User: This patch on a bacterial HIT domain-containing protein looks awkward. Greasy isoleucine, leucine, valine, proline and phenylalanine side chains sit among arginines, lysines and a glutamate. A binder has to cover the grease without leaving the charges unanswered. Here are the sequences, with a nanobody as the starting binder.

Target, HIT domain-containing protein: MYHYRKTRKSYRALNASDTTKPVCTLCDEDNKPRIIRETTTMILLPNRVSYDIFEGMRVVEHLMIVPKRHVEHIEDFTNQEKMDFMSLAGEFEMKGFNVYARGAKSATRSVAHQHTHLIKTDNKKAKSVVYIAKPHILIRT
Starting nanobody: QVQLQESGGGLVQPGGSLRLSCAASGTPLSKTYNGWYRQAPGKERELVASITLTGISFYAESVEGRFTISRDNVKNTLYLQMNSLKPEDTAMYYCRDYNSGSWGQGTQVTVSS

Modelled complex:
């Protein structure tokens, strides 16, 4: 997954300048007005800064399934949380979303509160994706 | 400046219908998440319906099957079609643009005989 350079600057600025945020940003009640769907144990939120590319395709929608309780791993879900999670995941799979969650020790997991990405692409595979990281360019074909 | 203006509220009998409109300026609604909320006296503001960037709609359980959210990208307007209205639907209705966090001023819906 990738952010465009402009999107990446916005993402870094948002995280760096938020001096009033609580210990867990996904437990923050400021998310309440951003909830677009809710179950007994889960909320559905738009991502604040969406991925631009996923699996070599343009991202057209990026949502997250987030447990209401501060729980860090899927293994630690209650039975009701597991039922709600799988119901939402299955519903969105049928709507064409990729279901994606980072592993517990993934280097790119920045938030400990468990969250699962729902990522829908335009299904138009790019011929090349160029990643630009100073001082070099990485091209994958 | 993002501005949202609701209209279409009013007094209606139980079983009646209303269509609420939310005209937006300063942002294209097609590039943001949008929702309708309502607040009855003495109660918290609650989400009624939401629509995603690609047009997927969600509804509160209490209005499922009776209300329909839609968006007209040409007119930059969000709609809420409210059918089979009940007295418990009486509230001030607000639209919201999720990216700016802006609210409209609200439109009153009153369902009584």
């Amino acid at each position: 997954m990738y952010h465009y350079r402009k999107t990446r600057k916005s993402y870094r600025a948002l995280n760096a300048s938020d001096t009033t945020k609580p210990v867990c940003t996904l437990c923050d009640e400021d998310n309440k007005p951003r909830i677009i769907r809710e179950t007994t144990t889960m909320i559905l939120l738009p991502n604040r800064v969406s991925y631009d590319i996923f699996e070599g395709m343009r991202v057209v929608e990026h949502l997250m399934i987030v447990p209401k309780r501060h729980v860090e791993h899927i293994e630690d879900f209650t039975n009701q949380e597991k039922m709600d999670f799988m119901s939402l995941a299955g519903e969105f799979e049928m709507k064409g979303f990729n279901v994606y969650a980072r592993g517990a020790k993934s280097a790119t997991r920045s938030v400990a509160h468990q969250h699962t990405h729902l990522i829908k692409t335009d299904n138009k595979k790019a011929k090349s994706v160029v990643y630009i990281a100073k001082p070099h360019i990485l091209i994958r074909t | 400046q993002v501005q949202l203006q609701e209209s279409g509220g009013g007094l209606v009998q139980p079983g009646g219908s209303l269509r609420l409109s939310c005209a937006a300026s300063g942002t294209p609604l097609s590039k943001t998440y949008n929702g309708w909320y309502r607040q009855a006296p003495g109660k918290e503001r609650e989400l009624v319906a939401s629509i995603t960037l690609t047009g997927i709609s969600f509804y509160a359980e209490s209005v499922e099957g009776r209300f329909t959210i839609s968006r007209d990208n040409v007119k930059n307007t969000l709609y809420l079609q409210m059918n089979s209205l009940k007295p418990e639907d009486t509230a001030m209705y607000y639209c919201r643009d999720y990216n700016s966090g802006s609210w409209g001023q609200g439109t009153q819906v009153t369902v009584s005989s």

How does the nanobody meet that patch?

Reply: Mostly through its three CDR loops, with residues numbered sequentially along each chain. In CDR1, binder Tyr33 lies against target Pro46, Glu61 and Leu63 and hydrogen-bonds to Glu61. CDR2 supplies the broadest contact: Ser50 and Phe58 near target Ile36, residues 52 to 54 around Glu61, and Ile56 against Lys95 and Phe97. In CDR3, Arg96 covers target Pro33, while Tyr98 covers Arg34 and Ile36. Both the structures and the changes in binding discussed here are a computer model's estimates from predicted interfaces, not laboratory measurements.

User: Start with the mutant Y33R + R96M. One replacement puts a positive charge in CDR1, and the other removes one from CDR3. What happens?

Reply: The predicted effect is negative, so the starting design remains the running best. Arg33 still touches target Pro46 and Leu63, forms a salt bridge with Glu61 and adds a hydrogen bond to the backbone of His62. Met96 still covers Pro33. These contacts don't explain the loss. What they do show is that a salt bridge to Glu61 is no guarantee of a better predicted interface.

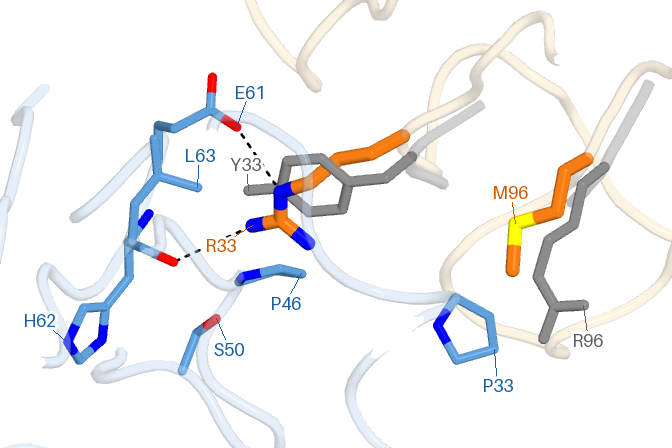
Y33R and R96M beside target residues Pro33, Pro46, Glu61, His62 and Leu63, with the old side chains gray, the new ones orange and the target blue. In every panel, a dashed line is a polar contact in that particular model; the description keeps to bonds found in a majority of the models.

User: Now I56V + Y98P, which trims a CDR2 side chain and swaps a CDR3 aromatic for proline?

Reply: A predicted loss, and neither replacement is kept. Ile56 touches target Lys95 and Phe97, but Val56 reaches only Lys95. Tyr98 lies against Arg34 and Ile36, and Pro98 keeps only Arg34. A likely reason is that both new side chains are smaller and cover less of the greasy surface, though the pair can't be separated.

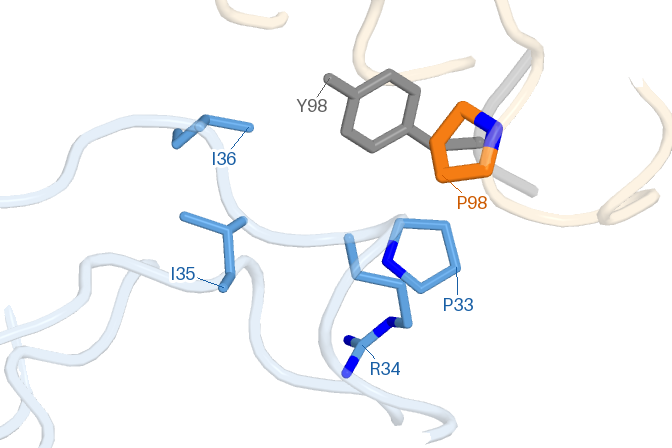
Y98P beside target residues Pro33, Arg34, Ile35 and Ile36.

User: What about T32I + F58L, one in CDR1 and one at the end of CDR2?

Reply: This mutant is predicted to be tolerated, with almost no change, so the running best stays as it is. Residue 32 has no steady contact with the target before or after. Leu58 keeps Phe58's contacts with target Ile36, Arg37 and Phe92 but loses Leu44, and binder Tyr37 loses its hydrogen bond to the backbone of Pro33. Leucine is still greasy, which may be why it stands in for phenylalanine here.

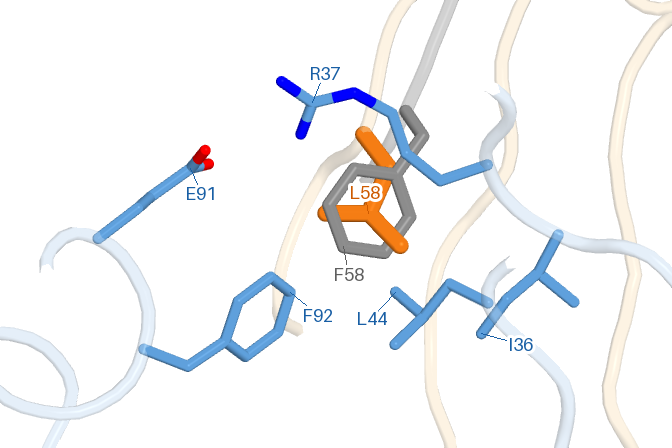
F58L beside target residues Ile36, Arg37, Leu44 and Phe92.

User: Try L53K + F58D + R96W: two new charges in CDR2, and a large aromatic in place of an arginine in CDR3.

Reply: The mutant is predicted to be severely damaging, and the model finds no reliable placement for any of the three new side chains. In the running best, Leu53 makes a backbone hydrogen bond to target Glu61, Phe58 covers Ile36, Arg37, Leu44 and Phe92, and Arg96 covers Pro33. One plausible contributor is Asp58, which puts a full charge where a greasy ring met Leu44 and Phe92. The trio doesn't reveal which replacement matters most.

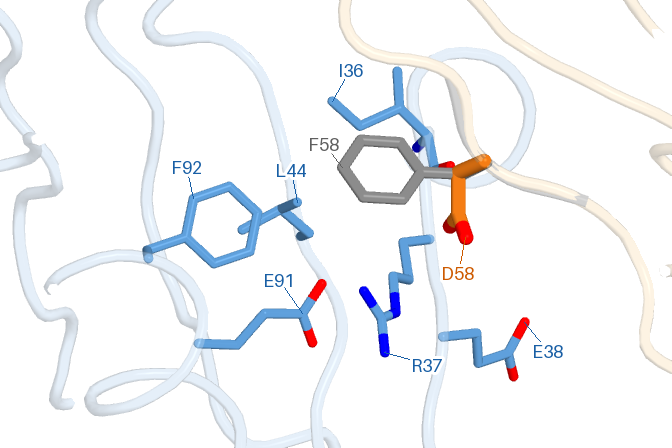
F58D laid onto the earlier design's pose, beside target residues Ile36, Arg37, Leu44 and Phe92.

User: And T52I + T54V + Y98L? That makes two CDR2 threonines greasy and removes the CDR3 tyrosine ring.

Reply: It is predicted to be advantageous, and all three replacements carry forward into a new running best. Ile52 gives up Thr52's hydrogen bond to target Glu61 but now touches Ile36 as well as Glu61. Val54 loses a side-chain hydrogen bond to Glu61, yet keeps its backbone one and its contact with Val60. Leu98 sits more loosely than Tyr98 did over Arg34 and Ile36. The added greasy contact in CDR2 may help, but the three were tested only together.

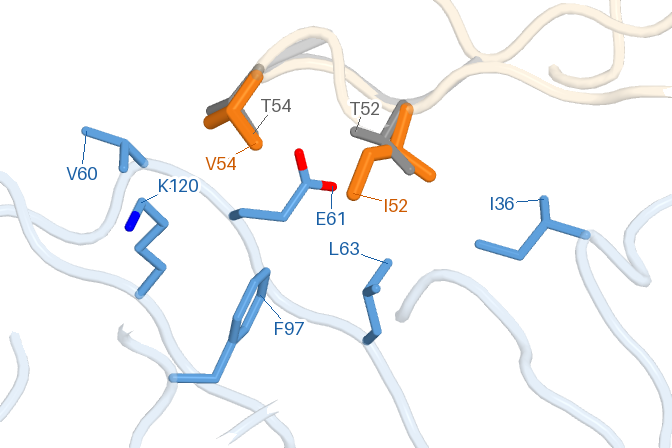
T52I and T54V beside target residues Ile36, Val60, Glu61 and Phe97.

User: From there, I56L + F58W + R96I?

Reply: A predicted loss, so all three are dropped. Leu56 keeps target Lys95 but not Phe97. Trp58 holds Arg37 while losing Leu44 and Phe92, and Ile96 has only a faint contact with Pro33. Even the unchanged Val54 lets go of Val60 and Glu61. The larger ring at 58 probably fits less well than phenylalanine, since it makes fewer contacts despite its size.

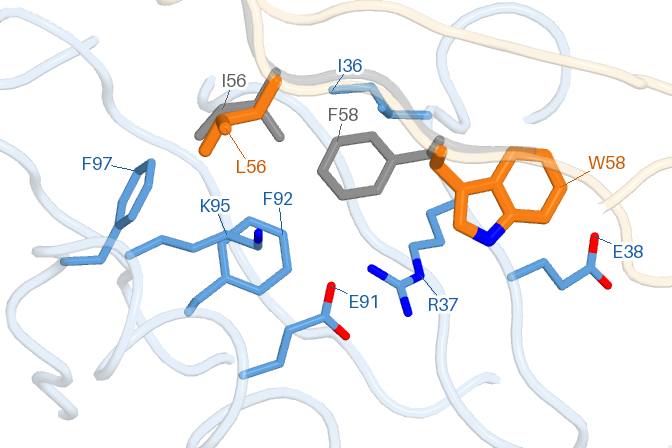
I56L and F58W beside target residues Arg37, Phe92, Lys95 and Phe97.

User: Next is Y33L + F58V + L98I, with aliphatic side chains in all three loops.

Reply: The predicted effect is strongly negative, and the running best is unchanged. Leu33 keeps only target Pro46, losing Ile36, Leu63 and both the contact and the hydrogen bond to Glu61. Val58 loses Leu44. Ile98, by contrast, settles more firmly on Arg34 and Ile36, and a few new contacts appear elsewhere in CDR2. Leucine can't make a side-chain hydrogen bond to Glu61, which may account for part of the drop.

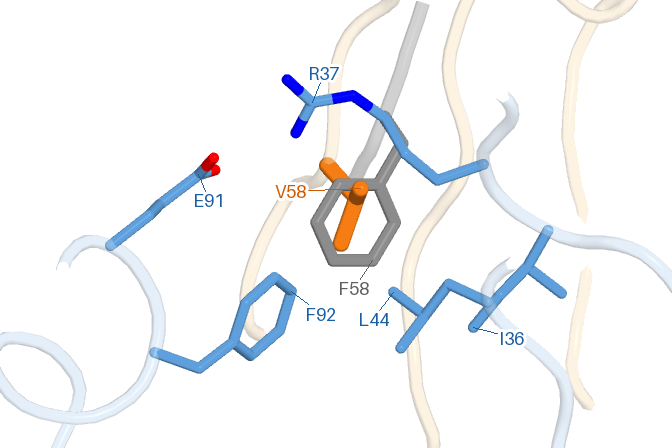
F58V beside target residues Ile36, Arg37, Leu44 and Phe92.

User: Suppose position 33 becomes methionine instead, in Y33M + I56L.

Reply: A large predicted loss, so neither is adopted. Met33 still reaches target Pro46 and Leu63 but loses Ile36 and Glu61, including the hydrogen bond. Leu56 keeps both of isoleucine's partners, Lys95 and Phe97. The visible damage is therefore at position 33, where methionine offers no hydrogen bond to Glu61, although the pair doesn't prove that this is the cause.

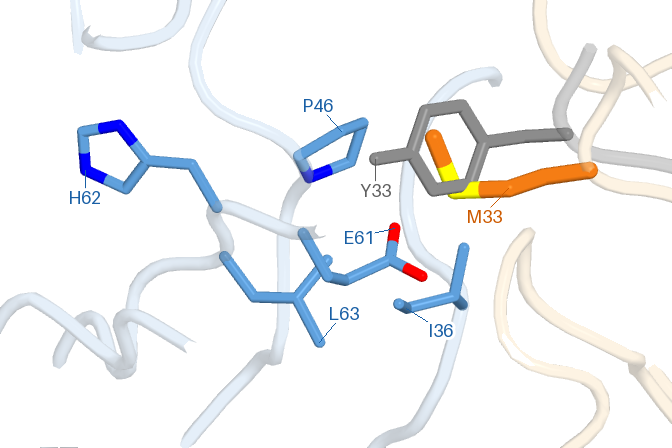
Y33M beside target residues Ile36, Pro46, Glu61 and Leu63.

User: How about F58Y + N99H? The first adds a hydroxyl to the CDR2 ring, and the second changes a CDR3 residue.

Reply: This mutant is predicted to be highly damaging, and the running best stands. Residue 99 has no steady target contact in either form. Tyr58 keeps target Arg37 and Phe92 but loses Leu44, and its hydroxyl gains no hydrogen bond in return. Val54 also loses its contact with Glu61. Leucine at 58 lost Leu44 too, with almost no penalty, so the contacts don't explain a drop this large.

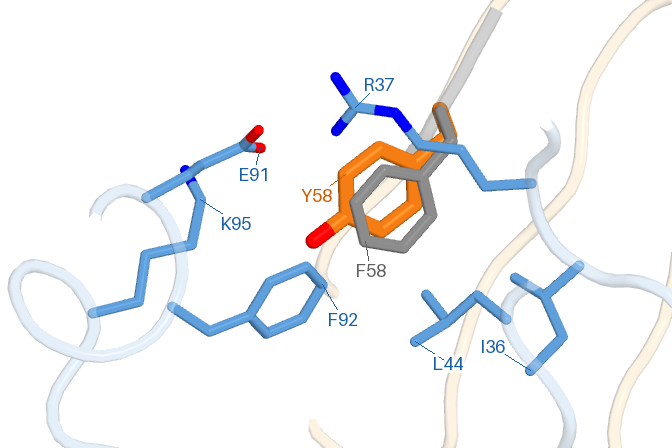
F58Y beside target residues Arg37, Leu44 and Phe92.

User: Then I52T + F58N, which puts two polar side chains in CDR2, one of them the original threonine?

Reply: A predicted gain, and both replacements join the running best. Thr52 recovers its hydrogen bond to target Glu61 and gives up Ile36. Asn58 loses Leu44 and Phe92 but forms a hydrogen bond to Arg37. Nearby, Ile56 now touches Phe92, Arg96 hydrogen-bonds to the backbone of Pro33, and Leu98 rests more firmly on Arg34. Polar groups answering Glu61 and Arg37 may repay the lost greasy contact, though the two replacements share the result.

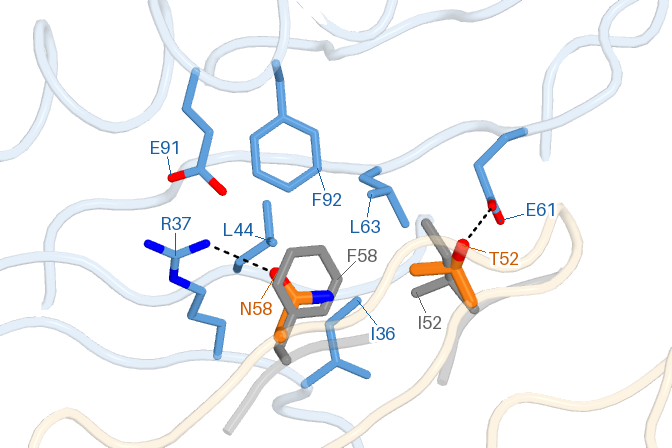
I52T and F58N beside target residues Ile36, Arg37, Leu44, Glu61 and Phe92.

User: Consider Y33F + S50H + R96N, with one replacement near each end of the interface and one in the middle.

Reply: The predicted loss is large, and the model can't place any of the new side chains with confidence. The running best keeps Tyr33 with its hydrogen bond to target Glu61, Ser50 with its hydrogen bond to the backbone of Ile36, and Arg96 on Pro33. Phenylalanine lacks the hydroxyl that tyrosine offers Glu61, which may contribute. The shares of the three can't be told apart.

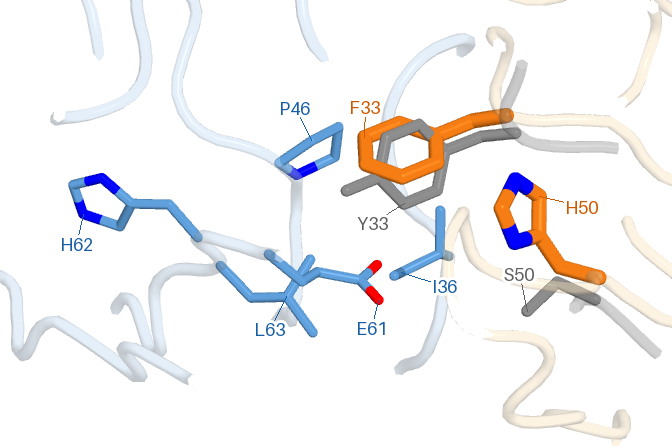
Y33F and S50H beside target residues Ile36, Pro46, Glu61 and Leu63.

User: L53I + I56L just exchanges leucine and isoleucine within CDR2. Does that matter?

Reply: It is predicted to be very damaging, so the originals stay. Ile53 keeps the backbone hydrogen bond to target Glu61 but loses the side-chain contact with it. Leu56 keeps Lys95 and Phe97 but loses Phe92. Greasiness hardly changes, so the shape of the side chains may matter here, yet the lost contacts look too modest to explain the size of the drop.

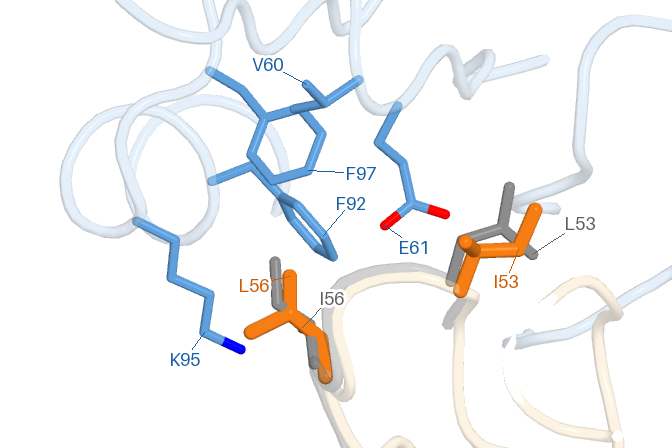
L53I and I56L beside target residues Glu61, Phe92, Lys95 and Phe97.

User: What does N58G + L98F do, removing one side chain and enlarging another?

Reply: The predicted effect is heavily negative, and the running best remains. Gly58 has only a slight contact with target Arg37, while Phe98 moves from Arg34 to Ile36. Glycine has no side chain to hydrogen-bond to Arg37, a likely part of the loss, but the change in CDR3 may add to it.

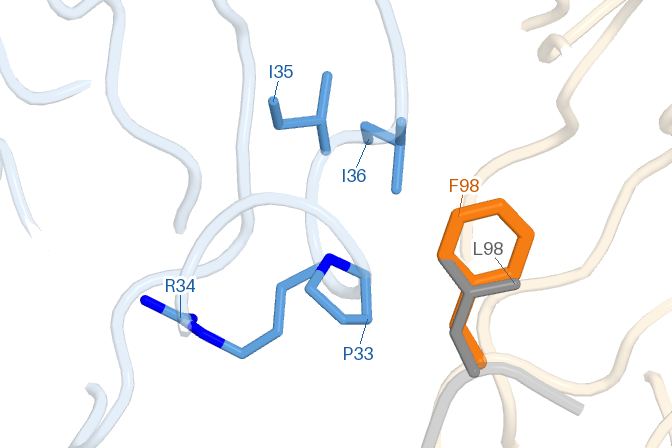
L98F beside target residues Arg34 and Ile36.

User: And S57G + L98I?

Reply: This one is predicted to be advantageous, and both replacements carry forward. Residue 57 touches target Lys95 only lightly, as serine or as glycine. Ile98 covers Arg34 just as Leu98 did, and Ile56 even loses Phe92. The contacts don't explain the gain. Isoleucine at 98 also appeared in a heavily losing trio, so its value may depend on its neighbors.

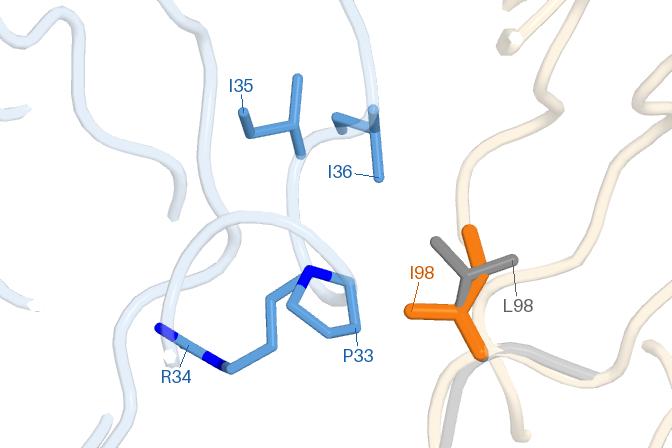
L98I beside target residues Arg34 and Ile36.

User: Now L29I + N58F, which returns phenylalanine to position 58.

Reply: A predicted loss, so Asn58 stays. Residue 29, in CDR1, has no steady target contact in either form. Phe58 regains target Ile36, Leu44 and Phe92 and keeps touching Arg37, but the hydrogen bond to Arg37 is gone. With this set of neighbors, that polar link seems to be worth more than the extra greasy contact.

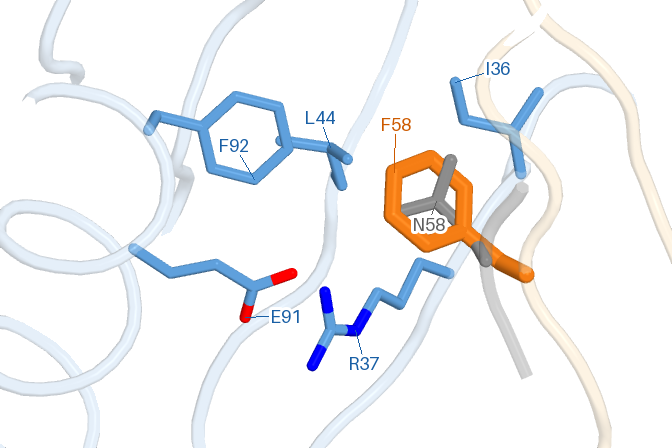
N58F beside target residues Ile36, Arg37, Leu44 and Phe92.

User: S50R + I98D places opposite charges in CDR2 and CDR3. How does it fare?

Reply: It is predicted to be severely damaging, and neither new side chain gets a dependable position. Ser50 had been hydrogen-bonding to the backbone of target Ile36, and Ile98 had been covering Arg34. Arginine is far bulkier than serine, as was the histidine in an earlier losing mutant, so space at 50 may be tight. An acid at 98 might have been expected to suit Arg34, but the prediction shows no such benefit.

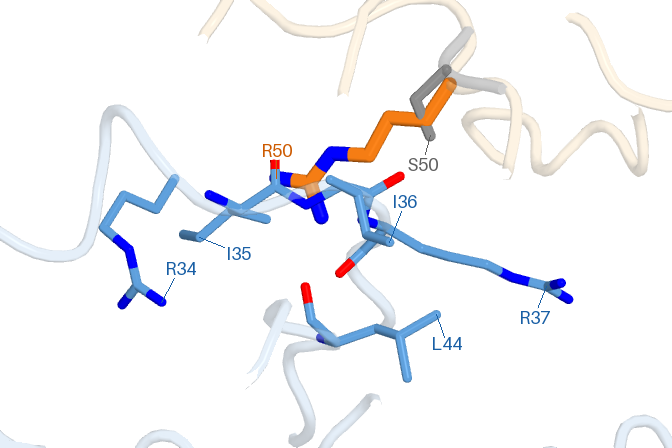
S50R laid onto the earlier design's pose, beside target residues Arg34, Ile36, Arg37 and Leu44.

User: What about Y33W + I56A + R96Q?

Reply: A large predicted loss, and the running best is unchanged. Again the model can't settle the new side chains. At stake are Tyr33's contacts with target Ile36, Pro46, Glu61 and Leu63, Ile56's with Lys95 and Phe97, and Arg96's with Pro33. Alanine is much smaller than isoleucine and would cover less of Phe97, one possible factor among three.

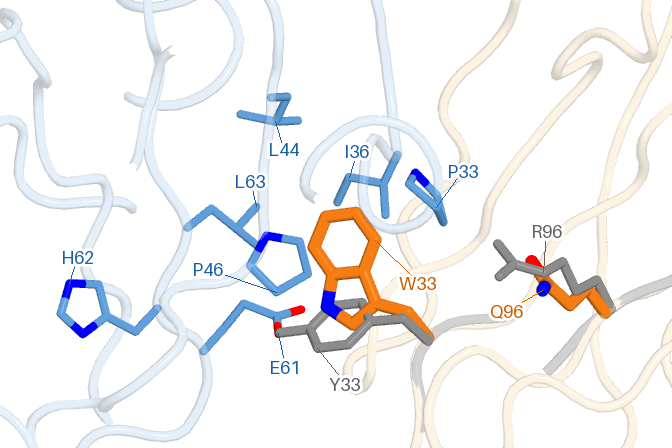
Y33W and R96Q laid onto the earlier design's pose, beside target residues Pro33, Ile36, Pro46, Glu61 and Leu63.

User: So which design comes out on top, and how does it differ from the start?

Reply: The best is the mutant left by S57G + L98I. Relative to the start it carries T54V + S57G + F58N + Y98I, with Thr52 back in its original form. It is predicted to bind far better than the starting design, though the model is only moderately confident in its interface.

Best design: QVQLQESGGGLVQPGGSLRLSCAASGTPLSKTYNGWYRQAPGKERELVASITLVGIGNYAESVEGRFTISRDNVKNTLYLQMNSLKPEDTAMYYCRDINSGSWGQGTQVTVSS

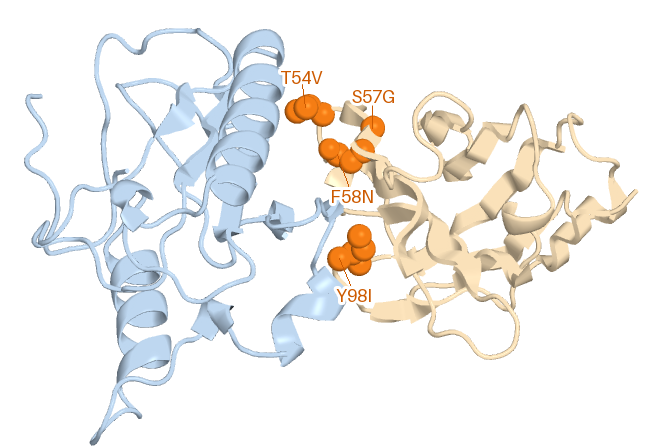
The whole final complex, with the target pale blue, the binder pale orange and the side chains that differ from the start shown as orange spheres.

User: What does this target want from a binder, then?

Reply: The predictions favor greasy cover combined with a few well-placed polar links. At 33, they favor tyrosine, which touches target Ile36, Pro46 and Leu63 and also hydrogen-bonds to Glu61. Arginine, leucine, methionine, phenylalanine and tryptophan all appeared in losing mutants, though never alone.

In CDR2, they favor a small serine at 50, hydrogen-bonded to the backbone of Ile36, leucine at 53 by Glu61, and isoleucine at 56 against Lys95 and Phe97. Every replacement at these three positions came in a losing combination. Position 52 is less settled, since isoleucine and threonine each arrived with a gain. Val54 and Gly57 also came with gains, but neither was isolated.

Position 58 is the most instructive. Asparagine, with its hydrogen bond to Arg37, is favored in the final setting, where phenylalanine lost alongside only a change that touches nothing. Aspartate and glycine are best avoided there, with the caution that both were tested in company.

In CDR3, arginine at 96 is favored over everything tried, all of it uncharged, and it covers Pro33. At 98, a medium-sized greasy side chain over Arg34 looks best, while proline, phenylalanine and aspartate all came with losses. Above all, a replacement that adds grease or charge isn't favored unless it also preserves the links to Glu61, Arg37 and the Ile36 backbone, and even then the prediction can go against it.